# Designing an antibody Fv against a bacterial peptidase

The target is a bacterial peptidase: MNPMLVSRFRRILALLESAETLEDMNLPGLCLHQLKGNRRGTWAVKVSGNWHVTFRLKEGDIIDVDYEDYH

The starting Fv, numbered sequentially along each chain, is: VH: EVQLVESGPALVKPTQTLTLTCSFSGFSLSEPNIALSWIRQPPGKALEWLALIINSSSSPYITYSSSLKTRLTISKDTSKSQVVLTMTNMDPVDTATYYCARWQKDEETLAWALDLWGRGTLVTVSS VL: QPVLTQPPSASGTPGQRVTISCSGSSSNIGDYDVSWYQQVPGTAPKLLIYGNSYRASGVPDRFSGSKSATSASLAISGLQSEDEADYYCAANDNRDIGKVVFGGGTKLTVL

Backbone model:
């Protein structure tokens, strides 16, 4: 992985760890969005290209953090 | 009526600290999909982004231009609908018009853009 | 740090179509939407295009934007004398969250 993308990935994880609400992830350049269809309730932010960090919310907590190729 | 107004000194001496205030009305930084940036433009030259501040649950999210981050501090004054930028160790090359501008995220397209700009304030750095 | 590259100048005569290019990289235009700003001399910039191709409110439909790979283009059809201005592209950059890069600007002259 490009060293710059490793740094970006780490910053996204730090934001997720400190986030108290979904709106804490609603920043320019993260492209926060909800997944469609049977994945409704899962949210994504962009790392680079098609690669995203996905997560869910449960009672204000961010859970099920994963790194996915998104298309 | 939605607007942004920049204020601060027109003249600053080299090595001094510049303090600029962006006063806004007709919207709140606590609204979703809203952020503010400072952008500057030296006379006859291109726009240069300086900083972003956006509201968050506990403390605002703030980021700075990498080349200037050691000289910049941005903060908000929630009681006055103001955002304040300070820039230390001013130099004649920092002479520019300084703009405050609002980021708005469009809910349909999810795109962010600077949809509202103040008129700018010219800061001259000279002995 | 990558800078979006625009031609420093462009020109056309009334009624012509003019395009202004904006060249970036995978770290900015390749991953993020492009916005375009018009700046009439002596005034603040004004949003023209957001989300690569959507016109801001009040912008005539003779302004259009597009993006392909790591480049973007602003087109102005039916050129008018009041279109004489500086034009800037902008995008986020993946090197920091919330980071923005601008193009160097294009001075459009209407002959």
């Amino acid at each position: 992985m490009n060293p710059m993308l490793v740094s970006r990935f780490r910053r996204i994880l730090a934001l997720l760890e400190s986030a108290e609400t979904l709106e804490d992830m609603n920043l320019p350049g993260l492209c926060l969005h909800q997944l469609k269809g049977n994945r409704r309730g899962t949210w994504a932010v962009k790392v680079s290209g098609n690669w995203h960090v996905t997560f869910r919310l449960k009672e204000g907590d961010i859970i099920d953090v994963d790194y996915e190729d998104y298309h | 009526e939605v607007q942004l107004v920049e204020s601060g000194p027109a003249l600053v001496k080299p090595t001094q600290t510049l303090t600029l205030t962006c006063s806004f009305s007709g919207f709140s930084l606590s609204e979703p999909n809203i952020a503010l940036s400072w952008i500057r433009q030296p006379p006859g030259k291109a726009l240069e982004w300086l900083a972003l501040i956006i509201n968050s649950s506990s403390s605002p999210y703030i980021t700075y231009s990498s080349s200037l981050k050691t000289r910049l501090t941005i903060s908000k004054d929630t009681s006055k609908s103001q955002v304040v930028l300070t820039m230390t160790n001013m130099d004649p090359v920092d002479t520019a018009t300084y703009y405050c501008a609002r980021w708005q995220k469009d809910e349909e397209t999810l795109a962010w853009a600077l949809d509202l700009w103040g008129r700018g304030t010219l800061v001259t750095v000279s002995s | 740090q990558p800078v979006l590259t625009q031609p420093p100048s462009a020109s056309g005569t009334p009624g012509q179509r003019v395009t202004i290019s904006c060249s970036g990289s995978s770290s900015n235009i390749g991953d993020y939407d492009v916005s375009w700003y018009q700046q009439v001399p002596g005034t603040a910039p004004k949003l023209l295009i957001y989300g690569n191709s959507y016109r801001a409110s009040g912008v005539p439909d003779r302004f259009s934007g597009s993006k392909s790979a790591t480049s973007a283009s602003l087109a102005i059809s039916g050129l008018q004398s009041e279109d004489e201005a500086d034009y800037y592209c902008a995008a986020n950059d993946n090197r920091d969250i919330g980071k923005v890069v601008f193009g160097g600007g294009t001075k459009l002259t209407v002959l």

All structures and binding outcomes described here are computed, not measured.

## CDR-H3

Round 1 substitutes VH W112→L in CDR-H3 and is predicted to destabilize the complex greatly. The tryptophan lies across target N26, L27 and P28, whereas leucine reaches only P28, and VL I97 also loses target I12 and L15. This target loop probably needs the broad surface of the indole ring. The starting design remains the reference, the best design so far and the basis for the next round.

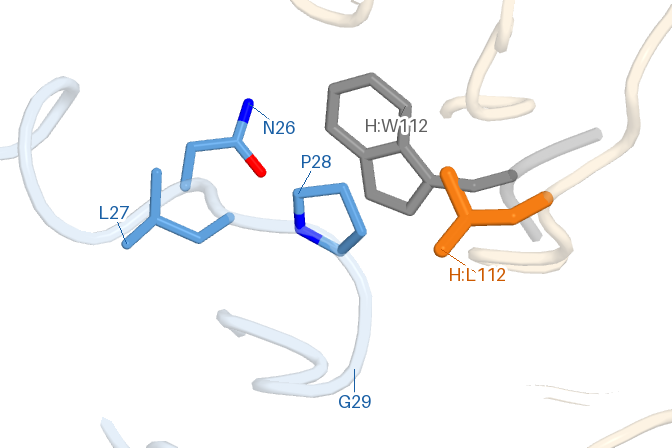
VH W112→L, with the old side chain in gray, the new one in orange, and target N26, L27, P28 and G29 in blue. In every panel, a dashed line is a polar contact in that particular model; the text follows the consensus of the predictions, so the two can differ.

Round 2 makes VH K105→L in the same loop, and the prediction is a less stable complex. Lysine donates a hydrogen bond to target N26, which leucine cannot do. VH W103 gains contact with target P28, but VL D31 and I97 give up some of their interactions. A polar tip seems to matter here, and lysine stays.

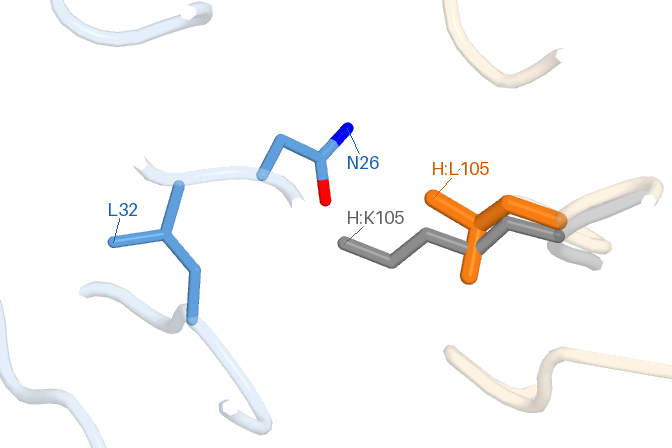
VH K105→L beside target N26 and L32.

## CDR-H2 and CDR-L3

In round 3, VH S56→N in CDR-H2 leaves predicted stability about the same. Serine's hydrogen bond to target D24 gives way to simple packing, which suggests that this bond contributes little. The reference is unchanged.

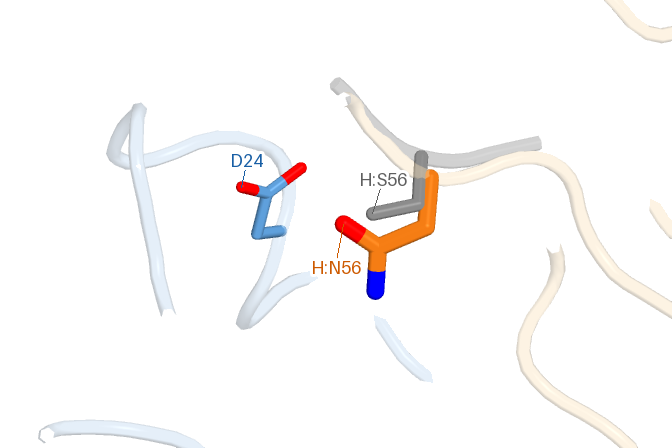
VH S56→N beside target D24.

Round 4, VL D96→I in CDR-L3, is predicted to destabilize the complex. Aspartate forms a salt bridge with R11 on a target helix, while isoleucine finds no lasting partner, and neighboring VL I97 loses target R11 and I12. New CDR-H3 contacts with target L32 and H33 apparently do not compensate, so the aspartate is retained.

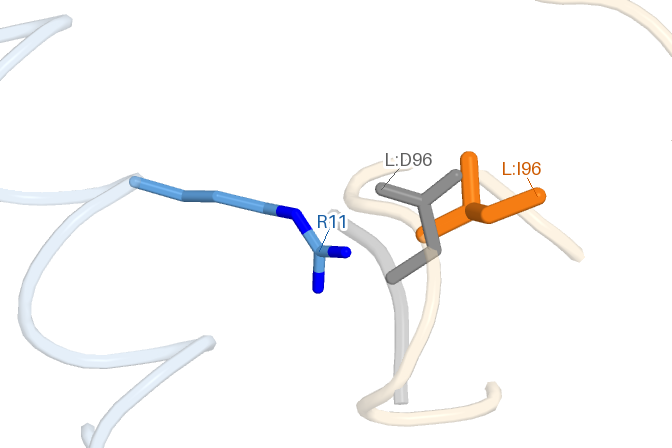
VL D96→I beside target R11.

Round 5 combines VH I54→A and VH S56→G in CDR-H2, and the pair is predicted to stabilize the complex. The smaller residues largely give up the packing of VH I54 on target L27 and the hydrogen bond from VH S56 to target D24. Elsewhere, VH S58 gains a hydrogen bond to target E20, VH W103 meets target P28, and VH K105 bonds to the backbone of target L32. Removing bulk may let the VH loops settle better, although neither substitution can be credited alone. Both enter the new reference.

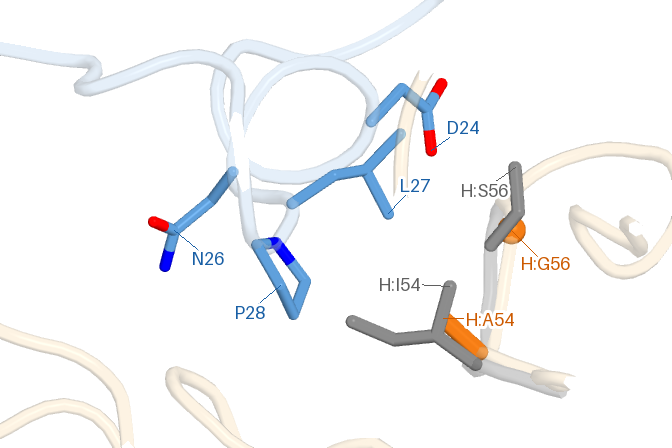
VH I54→A and VH S56→G with target D24, N26, L27 and P28.

Round 6 pairs VH L52→N in CDR-H2 with VL G98→L in CDR-L3, and destabilization is predicted. VH L52 rests against target P28, a contact that asparagine does not maintain. VL G98 makes a backbone-to-backbone hydrogen bond with that proline, which leucine replaces with packing on target L27 and P28. Either loss could be responsible, and neither substitution is kept.

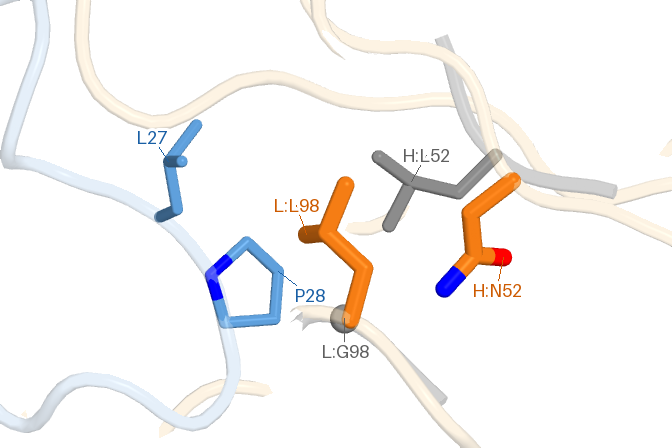
VL G98→L and VH L52→N with target L27 and P28.

Round 7 introduces VL N92→D in CDR-L3, with little predicted effect on stability. Asparagine lies against target P28 and G29 and bonds to the G29 backbone, whereas aspartate forms a salt bridge with target R8. The new charge pair appears only to offset what is lost, and the reference stands.

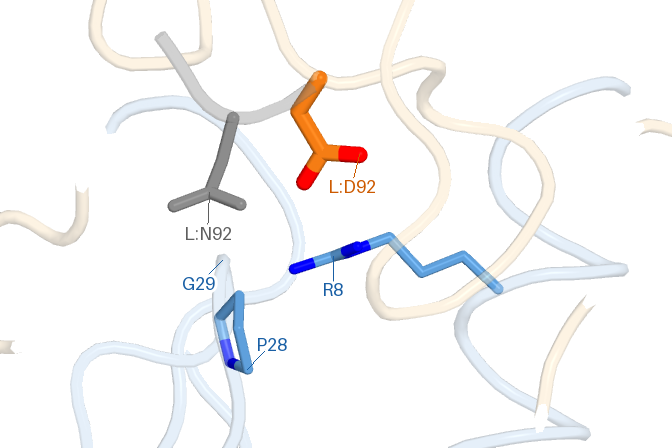
VL N92→D with target R8, P28 and G29.

## The VL loops and the patch around target E20

In round 8, VH S58→D in CDR-H2 and VL D31→Y in CDR-L1 are together predicted to leave stability much as it was. VH position 58 loses its hydrogen bond to target E20, plausibly through charge repulsion, and adjacent VH S57 loses contacts too, while VH N55 picks up target E23. The VL tyrosine keeps the backbone bond to target K46 but packs on target S48 and G49 instead of hydrogen bonding to them. Gains and losses may cancel, and the pair is set aside.

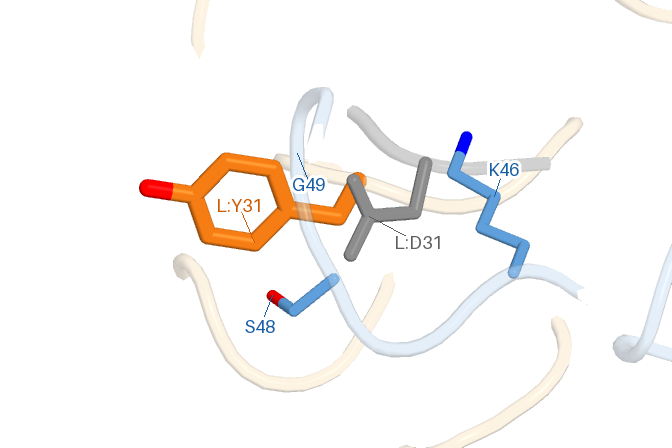
VL D31→Y with target K46, S48 and G49.

Round 9, VL N94→F in CDR-L3, is predicted neither to stabilize nor to destabilize the complex appreciably. Asparagine touches target R8 and makes a backbone hydrogen bond to it. Phenylalanine loses that bond but spreads over target L5, R8 and S48. The wider footprint brings no evident benefit and is not adopted.

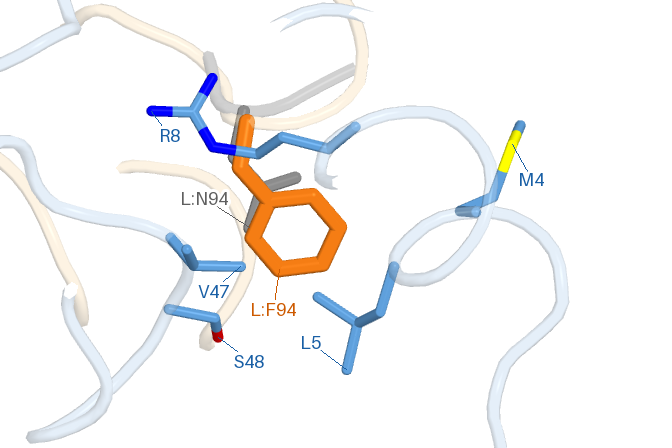
VL N94→F with target M4, L5, R8, V47 and S48.

Round 10 makes VH S58→K in CDR-H2 and VH L110→K in CDR-H3, and predicted stability hardly moves. VH K58 replaces the hydrogen bond to target E20 with a salt bridge. VH K110 loses leucine's glancing contact with target H33, and VH K105 releases the backbone of target L32. These losses could mask a benefit from the charge pair. Neither lysine is carried forward.

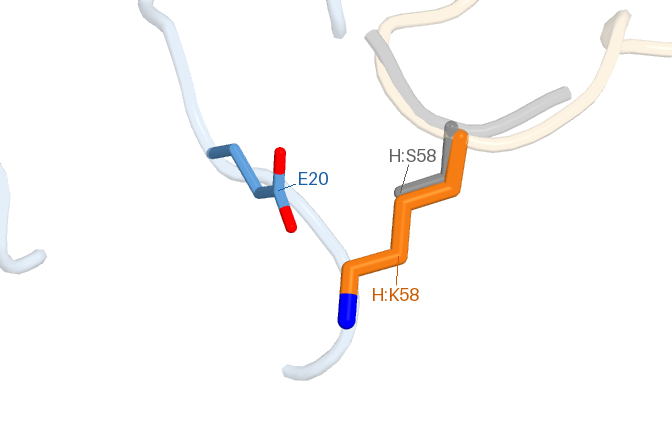
VH S58→K beside target E20.

Round 11 joins VL D31→N in CDR-L1 to VL I97→L in CDR-L3, with no clear change in predicted stability. Asparagine preserves the bonds to target K46 and G49 but not the one to S48. Leucine still contacts target R11 and I12, exchanging L27 and L30 for R8 and L15. These conservative substitutions seem tolerated together, but the reference stays as it is.

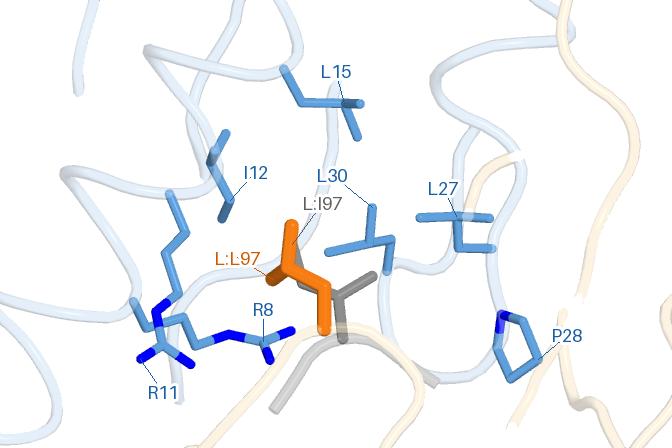
VL I97→L among target R8, R11, I12, L15, L27 and L30.

Round 12, VL Y32→H in CDR-L1, is predicted to stabilize the complex. Tyrosine hydrogen bonds to target R8 and the G29 backbone and lies against G29 and C31, while histidine keeps only the packing on G29. These local losses do not explain the result. However, VL N94 gains a hydrogen bond to target R8, and VL S27 and R95 reach target M4, so the smaller ring may let the surrounding loops fit better. This design becomes the reference.

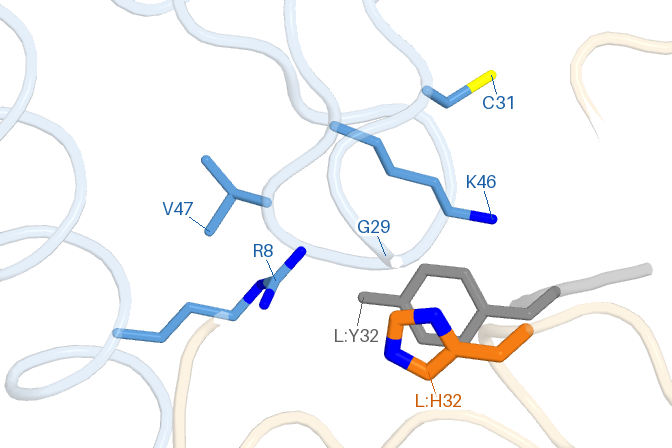
VL Y32→H with target R8, G29, C31, K46 and V47.

## CDR-H1 and the other loops around the site

With VH N33→Q in CDR-H1, round 13 gives essentially unchanged predicted stability. Asparagine bonds to target N26 and, through its backbone, to target E23, whereas the longer glutamine only grazes them. The contacts do not reveal why this costs so little. The reference keeps asparagine.

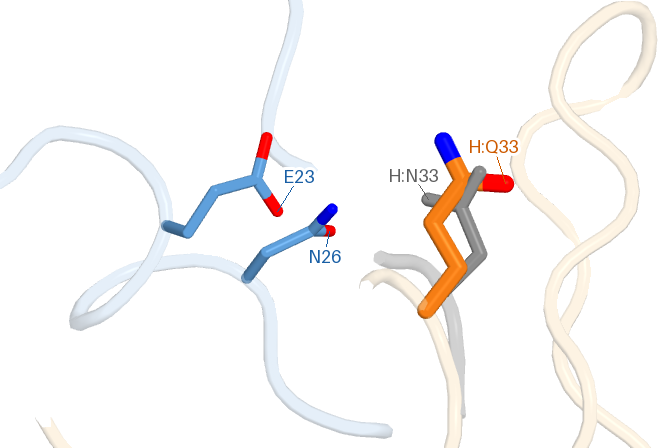
VH N33→Q beside target E23 and N26.

Round 14 tests VH S58→V in CDR-H2, which is predicted to be roughly neutral for stability. Valine packs against target E20 in place of serine's hydrogen bond, and VH S57 loses its own contact with E20. The bond appears dispensable, though valine offers no advantage and is not kept.

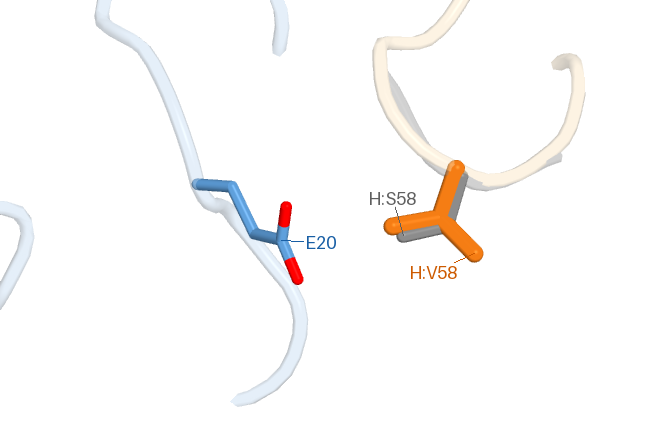
VH S58→V beside target E20.

In round 15, VL I97→Q in CDR-L3 is predicted to destabilize the complex. Isoleucine spans target R11 and I12 on the helix and target L27 and L30 on the loop. Glutamine retains only L30 and adds a hydrogen bond to the backbone of target P28. A polar amide is probably a poor filler for this largely hydrophobic site, and isoleucine stays.

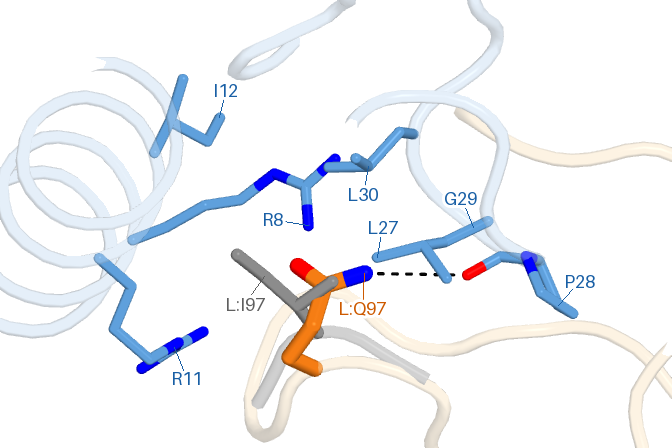
VL I97→Q among target R11, I12, L27, P28 and L30.

Round 16 combines VH L110→E in CDR-H3 with VL H32→Y in CDR-L1, and the complex is predicted to be destabilized. In the current reference, VH L110 packs against target C31 and H33, but glutamate only brushes target L32 and H33. Tyrosine recovers its earlier contacts with target R8, G29 and C31, while VL S27 loses target M4. Round 12 suggests that the tyrosine bears some of the cost, leaving the glutamate's share unknown. Both are dropped.

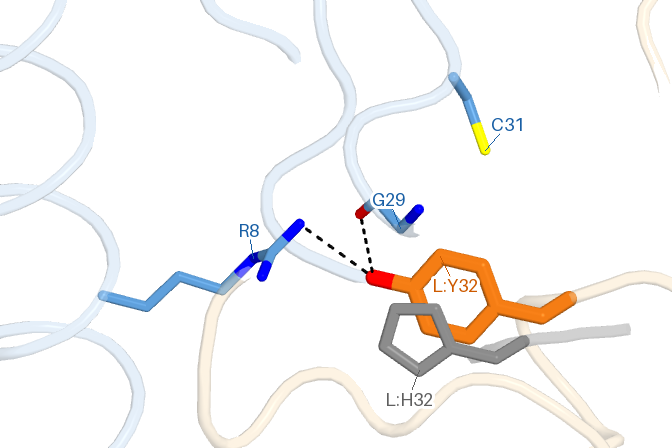
VL H32→Y with target R8, G29 and C31.

Round 17 makes VH P32→E in CDR-H1 and VL R95→D in CDR-L3, leaving predicted stability about level. Proline scarcely reaches target E23, whereas glutamate packs against it at the price of bringing like charges together. The VL aspartate gives up most of arginine's contact with target M4 and forms no salt bridge with nearby target R11. The reference is retained.

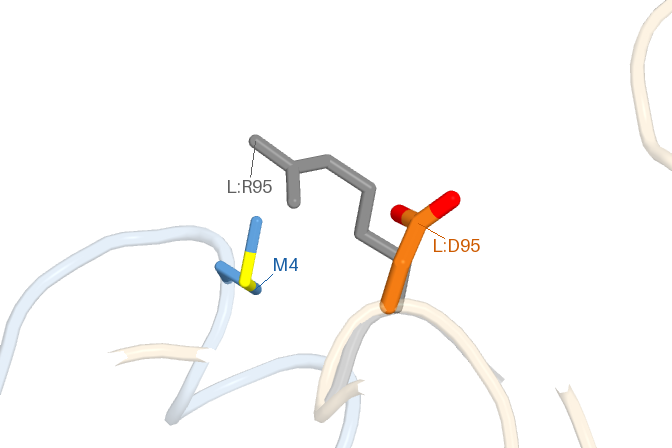
VL R95→D beside target M4.

In round 18, VH S58→G in CDR-H2 and VL R95→A in CDR-L3 make little difference to predicted stability. The hydrogen bond to target E20 and most of the packing on target M4 disappear, which again suggests that these side chains are peripheral. Neither substitution is adopted.

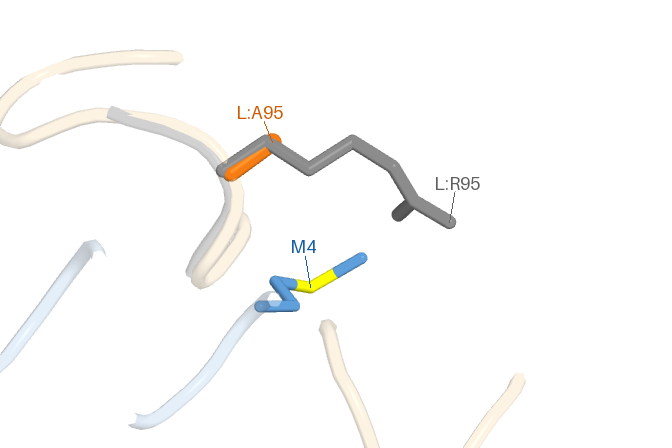
VL R95→A beside target M4.

## The whole interface

The best design carries VH I54→A, VH S56→G and VL Y32→H, which together are predicted to stabilize the complex greatly relative to the start. Its interface is modelled with confidence.

Its sequence is: VH: EVQLVESGPALVKPTQTLTLTCSFSGFSLSEPNIALSWIRQPPGKALEWLALIANGSSSPYITYSSSLKTRLTISKDTSKSQVVLTMTNMDPVDTATYYCARWQKDEETLAWALDLWGRGTLVTVSS VL: QPVLTQPPSASGTPGQRVTISCSGSSSNIGDHDVSWYQQVPGTAPKLLIYGNSYRASGVPDRFSGSKSATSASLAISGLQSEDEADYYCAANDNRDIGKVVFGGGTKLTVL

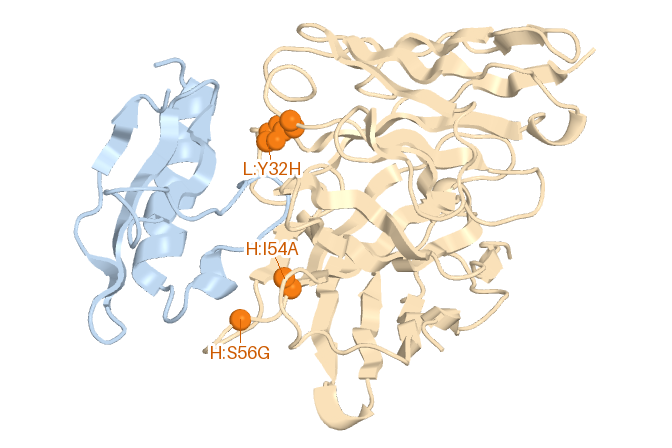
The final complex, with the target in pale blue, the binder in pale orange and the side chains that differ from the start as orange spheres.

The predictions favor a binder that encloses the target loop from N26 to L30. The clearest preferences are for a broad aromatic ring at VH 112, a long hydrogen bond donor at VH 105, a branched hydrophobic side chain at VL 97, and an acidic one at VL 96 facing target R11. Leucine at VH 52 and glycine at VL 98 are also worth preserving around target P28, although they are tested only together.

Around this core, the predictions favor less bulk: alanine and glycine as a pair at VH 54 and 56, and histidine over tyrosine at VL 32. VH 58 and VL 95 appear to accept varied side chains. The substitutions to avoid are those that shrink the central aromatic ring, make VL 97 polar, or replace the charged residues at VH 105 and VL 96 with hydrophobic ones. An added salt bridge or a wider footprint does not by itself ensure a more stable predicted complex.